Design review of a nanobody against nitrate reductase

The target was a nitrate reductase from Pseudomonadota, possibly a single domain of it: MLKTTSRNAGKIEAVRQIKDWTRERFGLDDEVPVMVAEVACGLPGCPPIETIVTFWTAPETRHAFKAFKPATDVTVDDLPPSWMKNAIISDRDDLSCC

The starting binder was a 126-residue nanobody, numbered here sequentially along the chain: EVQLVESGGGLVQAGDSLRLSCTASGRLSSNDAVAWFRQAPGKEREFVSVIYLGNGRTDYADSVRGRFSISADSAKNTVYLQMNSLKPEDTAVYYCAVPPIFRSGGGYYYKKEPHWGQGTQVTVSS

The predicted pose of the binder on its target:
Amino acid sequence: MLKTTSRNAGKIEAVRQIKDWTRERFGLDDEVPVMVAEVACGLPGCPPIETIVTFWTAPETRHAFKAFKPATDVTVDDLPPSWMKNAIISDRDDLSCC
Amino acid sequence: EVQLVESGGGLVQAGDSLRLSCTASGRLSSNDAVAWFRQAPGKEREFVSVIYLGNGRTDYADSVRGRFSISADSAKNTVYLQMNSLKPEDTAVYYCAVPPIFRSGGGYYYKKEPHWGQGTQVTVSS
């Protein structure tokens, strides 16, 4: 049995937690793909790291929201409320920051 | 910053209808959403309904779905909440707000602190 002792353990756990919160908040079953990514931003006045969360309720229906902080700093209060599920539909996976 | 003023509340009987208005002091953007919330005495403020001004999509809390209808009149900078088949449990102060969602690249940023007004009281007697 392989054990992981990665220095990224905190980030791995944060990503799992964000995925779990996202599935719970928006009522997503296990078959809905959910991705969490950190995006670097070099623009003045912007946070240097942003976290973007993306999920697909259908092949062409992409939902996406951001927090302007690293994944390890994201809290449940950073997630949009459940009634915004259809407000965060984006037809592009443009990763421009801030 | 857009300020929103709620009006149209009152005292009605169960089964009655009432229409609330939410009038903006500044121009609402097509990227804006306007939402209604309510707060009954001793309870937390809860979501009621939302309209997305860019595409006209609407959503409702389960407790009001099928009874309440949200609409917008962009010429008047006003959003309406038509409340039908009112029940005593609908008694609350009703607030409208622009939820601060902002398009940011390929996603949306949510800022969780809307600016609350005074609200409008709705009282439904049995």
């Amino acid at each position: 049995m392989l054990k992981t002792t990665s220095r990224n353990a905190g980030k791995i756990e944060a990503v799992r937690q964000i995925k779990d919160w996202t599935r719970e908040r928006f009522g997503l079953d296990d078959e809905v793909p959910v991705m969490v990514a950190e995006v670097a931003c070099g623009l003045p006045g912007c946070p240097p790291i942003e976290t973007i969360v993306t999920f697909w309720t259908a092949p062409e229906t992409r939902h996406a929201f951001k927090a302007f902080k690293p994944a390890t700093d994201v809290t449940v209060d950073d997630l949009p409320p459940s009634w915004m599920k259809n407000a965060i539909i984006s037809d592009r996976d443009d990763l421009s920051c801030c | 910053e857009v300020q929103l003023v709620e009006s149209g509340g009152g005292l009605v009987q169960a089964g009655d209808s009432l229409r609330l208005s939410c009038t903006a002091s500044g121009r609402l953007s097509s990227n804006d959403a306007v939402a209604w919330f309510r707060q009954a005495p001793g309870k937390e403020r809860e979501f009621v309904s939302v309209i997305y001004l860019g595409n006209g999509r609407t959503d409702y809390a389960d407790s009001v779905r099928g009874r309440f209808s949200i609409s917008a009149d962009s010429a008047k900078n006003t959003v309406y909440l038509q409340m039908n088949s009112l029940k005593p449990e609908d008694t609350a102060v009703y607030y409208c707000a622009v939820p601060p969602i902002f398009r940011s690249g390929g996603g949306y940023y949510y800022k969780k602190e809307p600016h609350w007004g005074q609200g409008t009281q709705v009282t439904v007697s049995s």

The site took in target strand residues I52, R62 and A64 to K66, along with F68. It continued through helices and loops from D77 to C98, including P80, W83, M84, N86 and A87. All structures and all effects of sequence changes were inferred from computational predictions, and none was measured.

Round 1 tried Y52F in CDR2, and predicted affinity was about unchanged. The swap removed a hydroxyl and kept the aromatic ring. Neither this variant nor the start could be placed reliably on the target, so there were no contacts to compare. The start remained the running best.

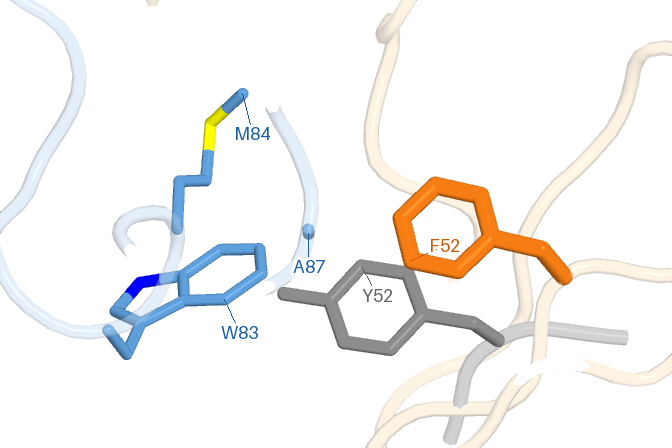
Binder swap Y52F, with the old side chain in gray, the new one in orange and target W83, M84 and A87 in blue. Here and below, any dashes link polar atoms that lie close in one sampled model; only those that persist from model to model count as bonds in the text.

In round 2, the computed binding call for G105S in CDR3 was a loss. Serine allows fewer backbone shapes than glycine, which may have mattered, but the pose remained uncertain.

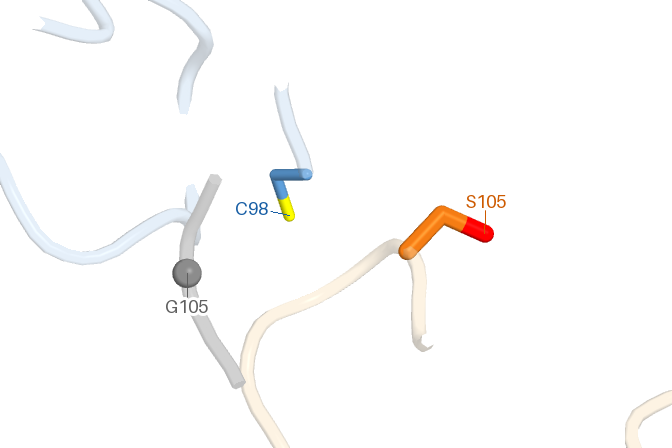
G105S near target C98, with the old binder laid onto the new pose.

Introduced into CDR3 in round 3, Y108R gave a weaker predicted affinity. An aromatic ring became a flexible, positively charged chain, with no dependable pose to explain the cost.

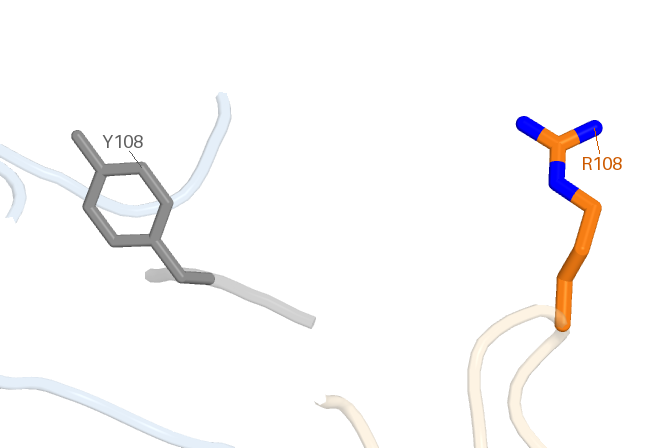
Y108R, with the old binder overlaid on the new pose and no target residue within drawing range.

Modelled affinity after Y108Q, in round 4, was also reduced. Since a neutral polar side chain fell short as a charged one had, the ring may have been useful, though no reliable contacts supported that reading.

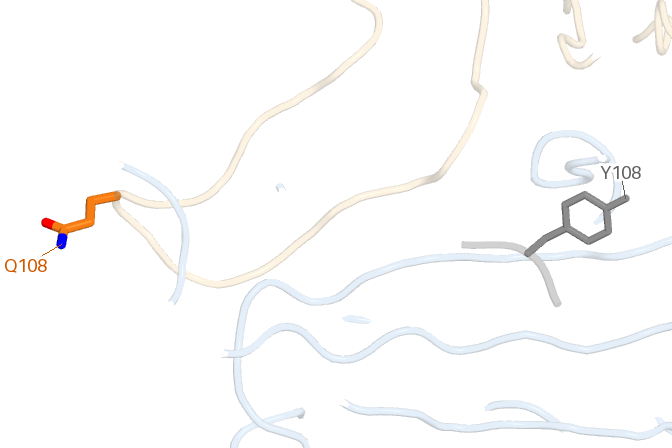
Y108Q, with the old binder overlaid on the new pose and no target residue near enough to draw.

For S104P in CDR3, the prediction in round 5 was a loss of binding. Proline restricts the backbone and removes both the amide hydrogen and serine's hydroxyl. With the pose unsettled, these effects could not be separated.

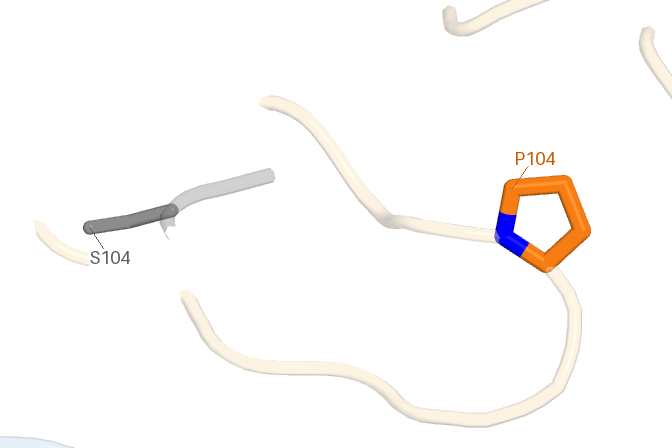
S104P, with the old binder superposed on the new pose and no target residue in range.

Round 6 put I101A into CDR3 and compromised the expected affinity. The swap cut away most of a hydrophobic side chain, but what that side chain had touched was unclear.

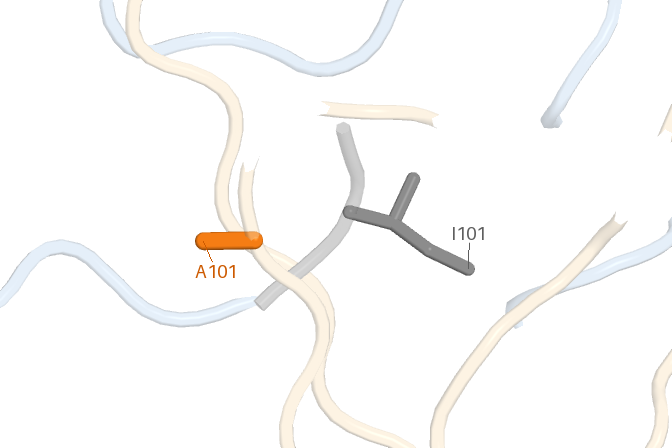
I101A, with the old binder laid onto the new pose and no target residue close enough to show.

Predicted affinity fell after G107Q in round 7. A long side chain in place of glycine could have crowded or stiffened CDR3, although the placement was too doubtful to tell.

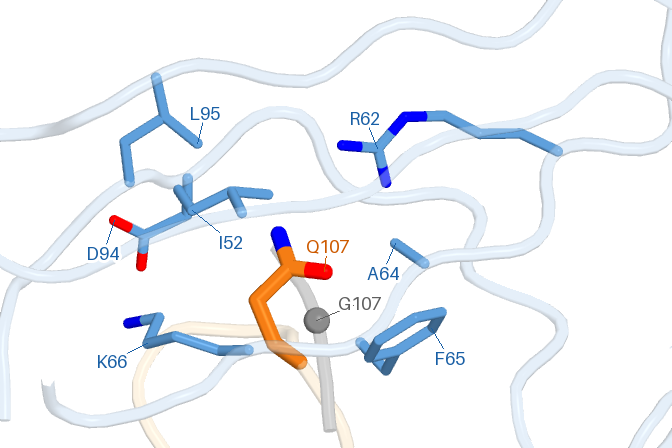
G107Q among target I52, R62, A64, F65, K66, D94 and L95.

The computed call for Y110G, in round 8, was a loss. This stripped a large aromatic surface from CDR3 and probably loosened its backbone. Again, no trustworthy contacts were available.

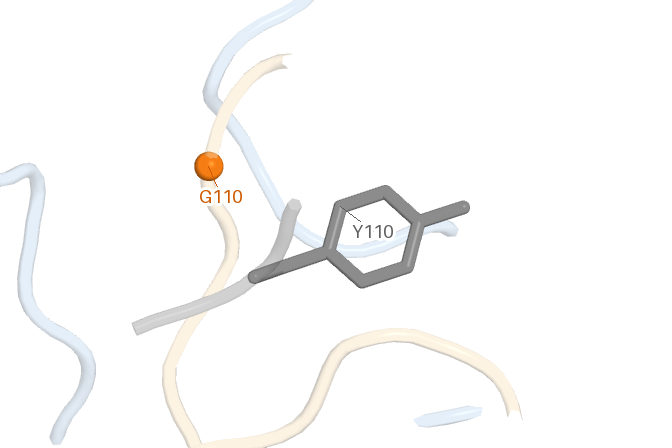
Y110G, with the old binder overlaid on the new pose and no target residue within drawing range.

Introduced into CDR1 in round 9, A35V left modelled affinity about where it was. The variant could be placed on the target, with binder V35 resting against target W83. That hydrophobic contact brought no clear advantage, and alanine was retained.

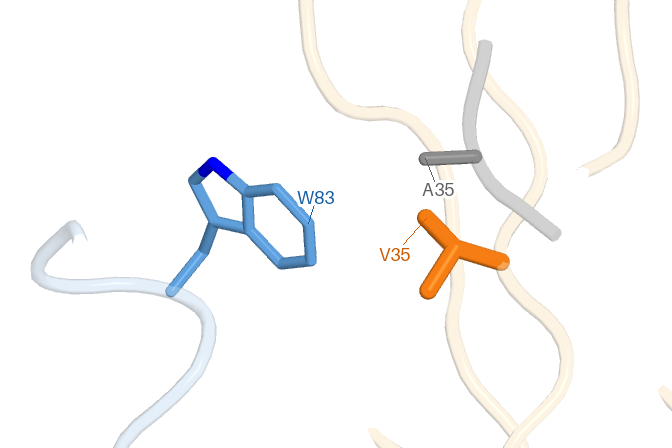
A35V beside target W83.

After S104N in round 10, predicted affinity was reduced. Asparagine kept this CDR3 position polar while enlarging it, but no reliable pose showed why that hurt. The running best was still the starting sequence.

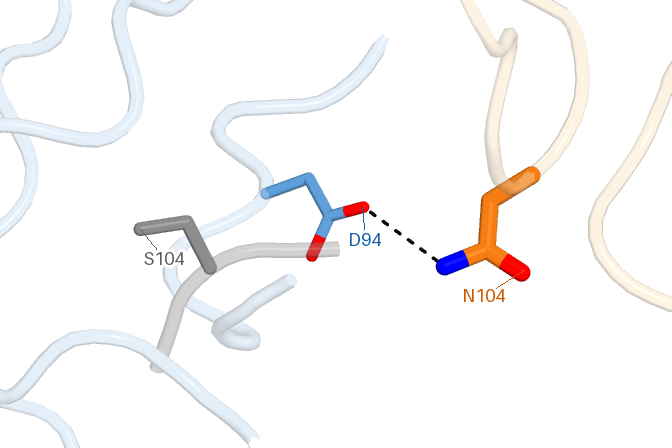
S104N near target D94, with the old binder superposed on the new pose.

In round 11, the computed binding call for P99T in CDR3 was a gain. Where the proline design had no settled placement, binder T99 now lay against target M84. Threonine offers a methyl group suited to methionine's nonpolar side chain, and removing proline may also have freed the base of the loop to fit the site. P99T was carried forward in the running best.

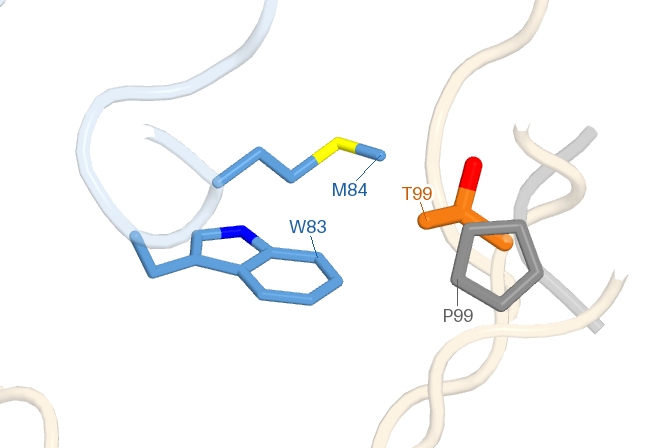
P99T with target W83 and M84.

Added in round 12, Y52H gave a greatly improved predicted affinity. Binder Y52 had touched target N86 and A87, whereas the smaller H52 touched only A87. Its CDR2 neighbours engaged as well: binder N55 gained a hydrogen bond to the backbone of target A87, binder R57 settled against target N86, and the backbone of binder T58 hydrogen-bonded to that same asparagine. The smaller ring plausibly let CDR2 sit closer to this helical stretch. Phenylalanine, which keeps most of tyrosine's bulk, had made little difference, though it was tried without T99. The running best became Y52H/P99T.

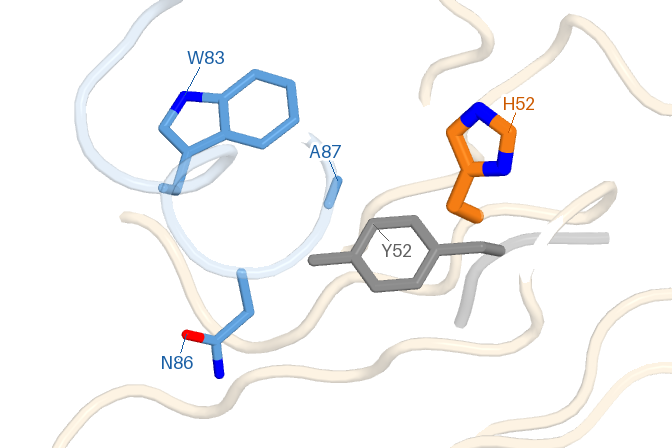
Y52H with target W83, N86 and A87.

Modelled affinity after Y109V in CDR3, in round 13, was improved. Binder Y109 had leaned on target F68, and V109 reached both F68 and K66. Binder F102 and S104 also came into contact with target F68. A compact hydrophobic residue probably fitted between the phenyl ring and the lysine's aliphatic stem while leaving room for the loop to close in. The swap was kept, making the running best Y52H/P99T/Y109V.

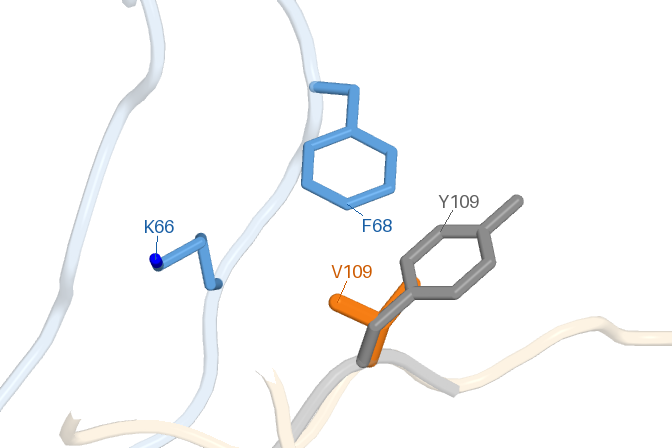
Y109V with target K66 and F68.

For A33W in CDR1, the prediction in round 14 was a large loss of binding. Binder A33 had only grazed target M84. The tryptophan reached target A87, while binder H52 and N55 lost their hold on that residue and binder R57 left target N86. New contacts from binder T99 to target W83 and from binder S104 to the backbone of target C98 did not compensate. The bulky indole appeared to displace CDR2 from the helix, and the swap was dropped.

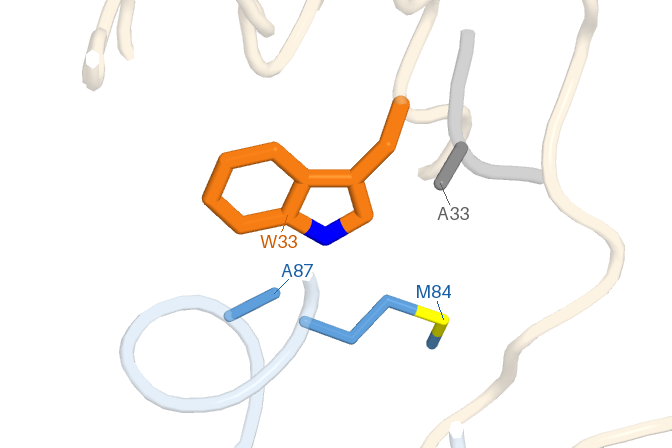
A33W with target M84 and A87.

Introduced in round 15, V109W severely compromised the expected affinity. Binder W109 still touched target F68 but no longer K66. Binder F102 and S104 came away from target F68, and binder I101 from target P80. As with the original tyrosine, a large ring here seemed to keep neighbouring CDR3 residues off the surface. Valine stayed.

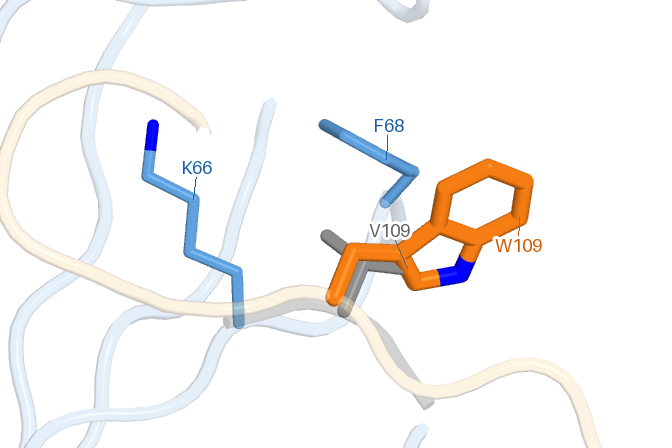
V109W with target K66 and F68.

Predicted affinity after Y108W, in round 16, was reduced. Like the tyrosine, binder W108 made backbone-to-backbone hydrogen bonds with target A64 and K66 and lay against target I88. It added a hydrogen bond to the backbone of target I89. However, binder I101, V109 and K112 lost their packing against target P80, K66 and D77, respectively. Accommodating the larger ring probably shifted CDR3 at a cost greater than the new bond repaid, and tyrosine was retained.

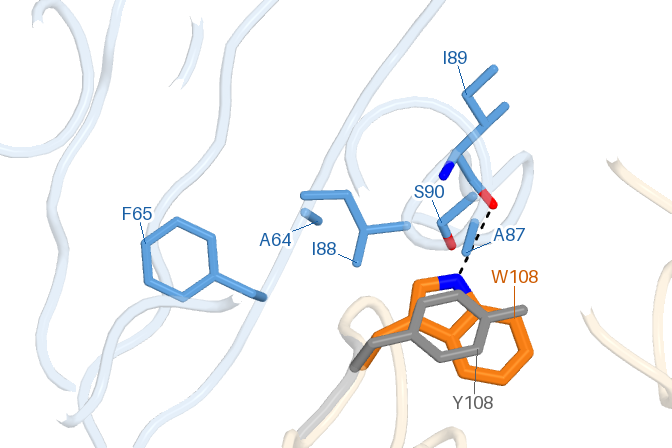
Y108W among target A64, F65, A87, I88, I89 and S90.

The computed call for V109I, in round 17, was a loss. Isoleucine preserved the contacts with target K66 and F68, and binder S104 gained a hydrogen bond to the backbone of target C98. Yet binder F102 and S104 again left target F68, and binder I101 left target P80. Even one extra carbon seemed to disturb the surrounding packing, so the running best kept valine.

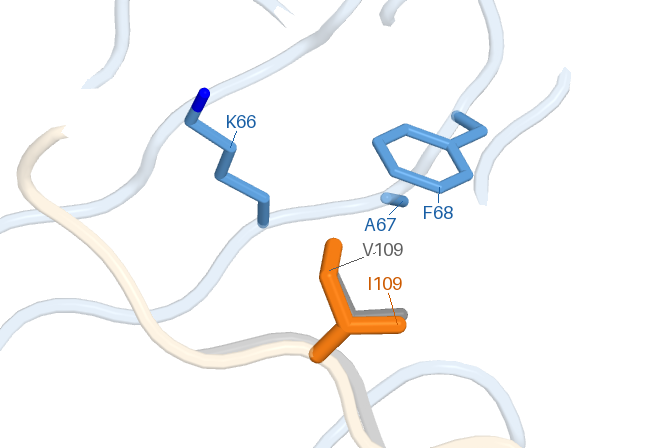
V109I with target K66, A67 and F68.

Placed in CDR2 in round 18, R57E gave a much weaker modelled affinity. Binder R57 had stretched across target N86, A87 and I89, whereas E57 met only I89. The hydrogen bond from binder N55 moved from the backbone of target A87 to that of I89, and binder I101 lost target P80 and M84. No salt bridge had been seen for the arginine, so its long packing surface may have been what mattered, though length and charge changed together. The swap was not kept.

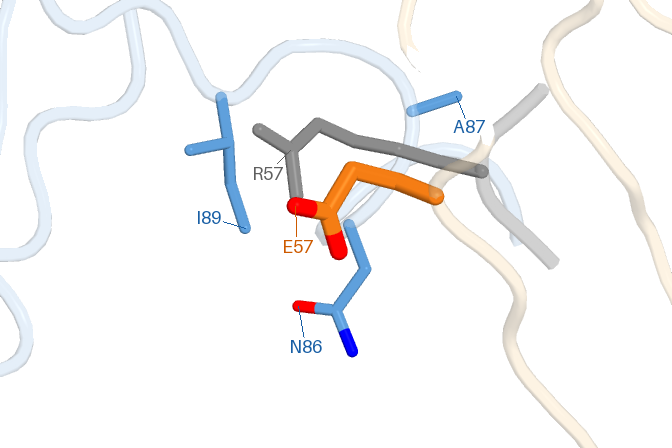
R57E with target N86, A87 and I89.

The best design overall was Y52H/P99T/Y109V, with a confidently modelled interface and far better predicted binding than the start: EVQLVESGGGLVQAGDSLRLSCTASGRLSSNDAVAWFRQAPGKEREFVSVIHLGNGRTDYADSVRGRFSISADSAKNTVYLQMNSLKPEDTAVYYCAVTPIFRSGGGYVYKKEPHWGQGTQVTVSS

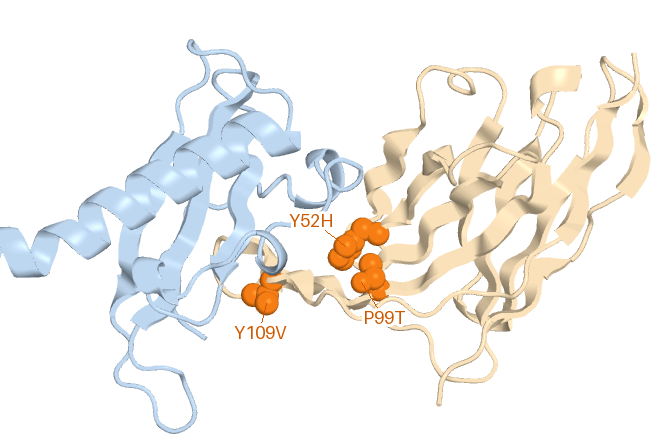
The whole final complex, with the target in pale blue, the binder in pale orange and the Y52H/P99T/Y109V side chains as orange spheres.

The predictions favored a binder that paired with the target's strand and covered the hydrophobic surface beside it. Binder Y108 supplied backbone pairing with target A64 and K66, and tyrosine was preferred there to arginine, glutamine or tryptophan. Binder S104 hydrogen-bonded to target K66, and the backbone of binder G106 to target R62 and D94. Serine at binder position 104 and glycines at 105 and 107 fared better than the replacements tried, although those comparisons lacked reliable poses. Around target F68, the preferred arrangement was a compact valine at binder 109 with F102 alongside.

On the hydrophobic loop, binder A35, F37, F47 and V50 surrounded target W83. Threonine was favored over proline at binder 99, against target M84, while binder I101 and Y110 supplied nonpolar bulk over target P80 and M84. Binder K112 added a salt bridge to target D77. Binder R103 sat close to the like-charged target R92, a possible liability that went untested.

At target N86 to I89, the predictions favored a small histidine ring at binder 52, a backbone-binding N55 and a long arginine at 57. They argued against tryptophan at binder 33, glutamate at 57, residues larger than valine at 109, and trimming I101 or Y110. A new contact was of little predicted value when it cost neighbouring residues their fit.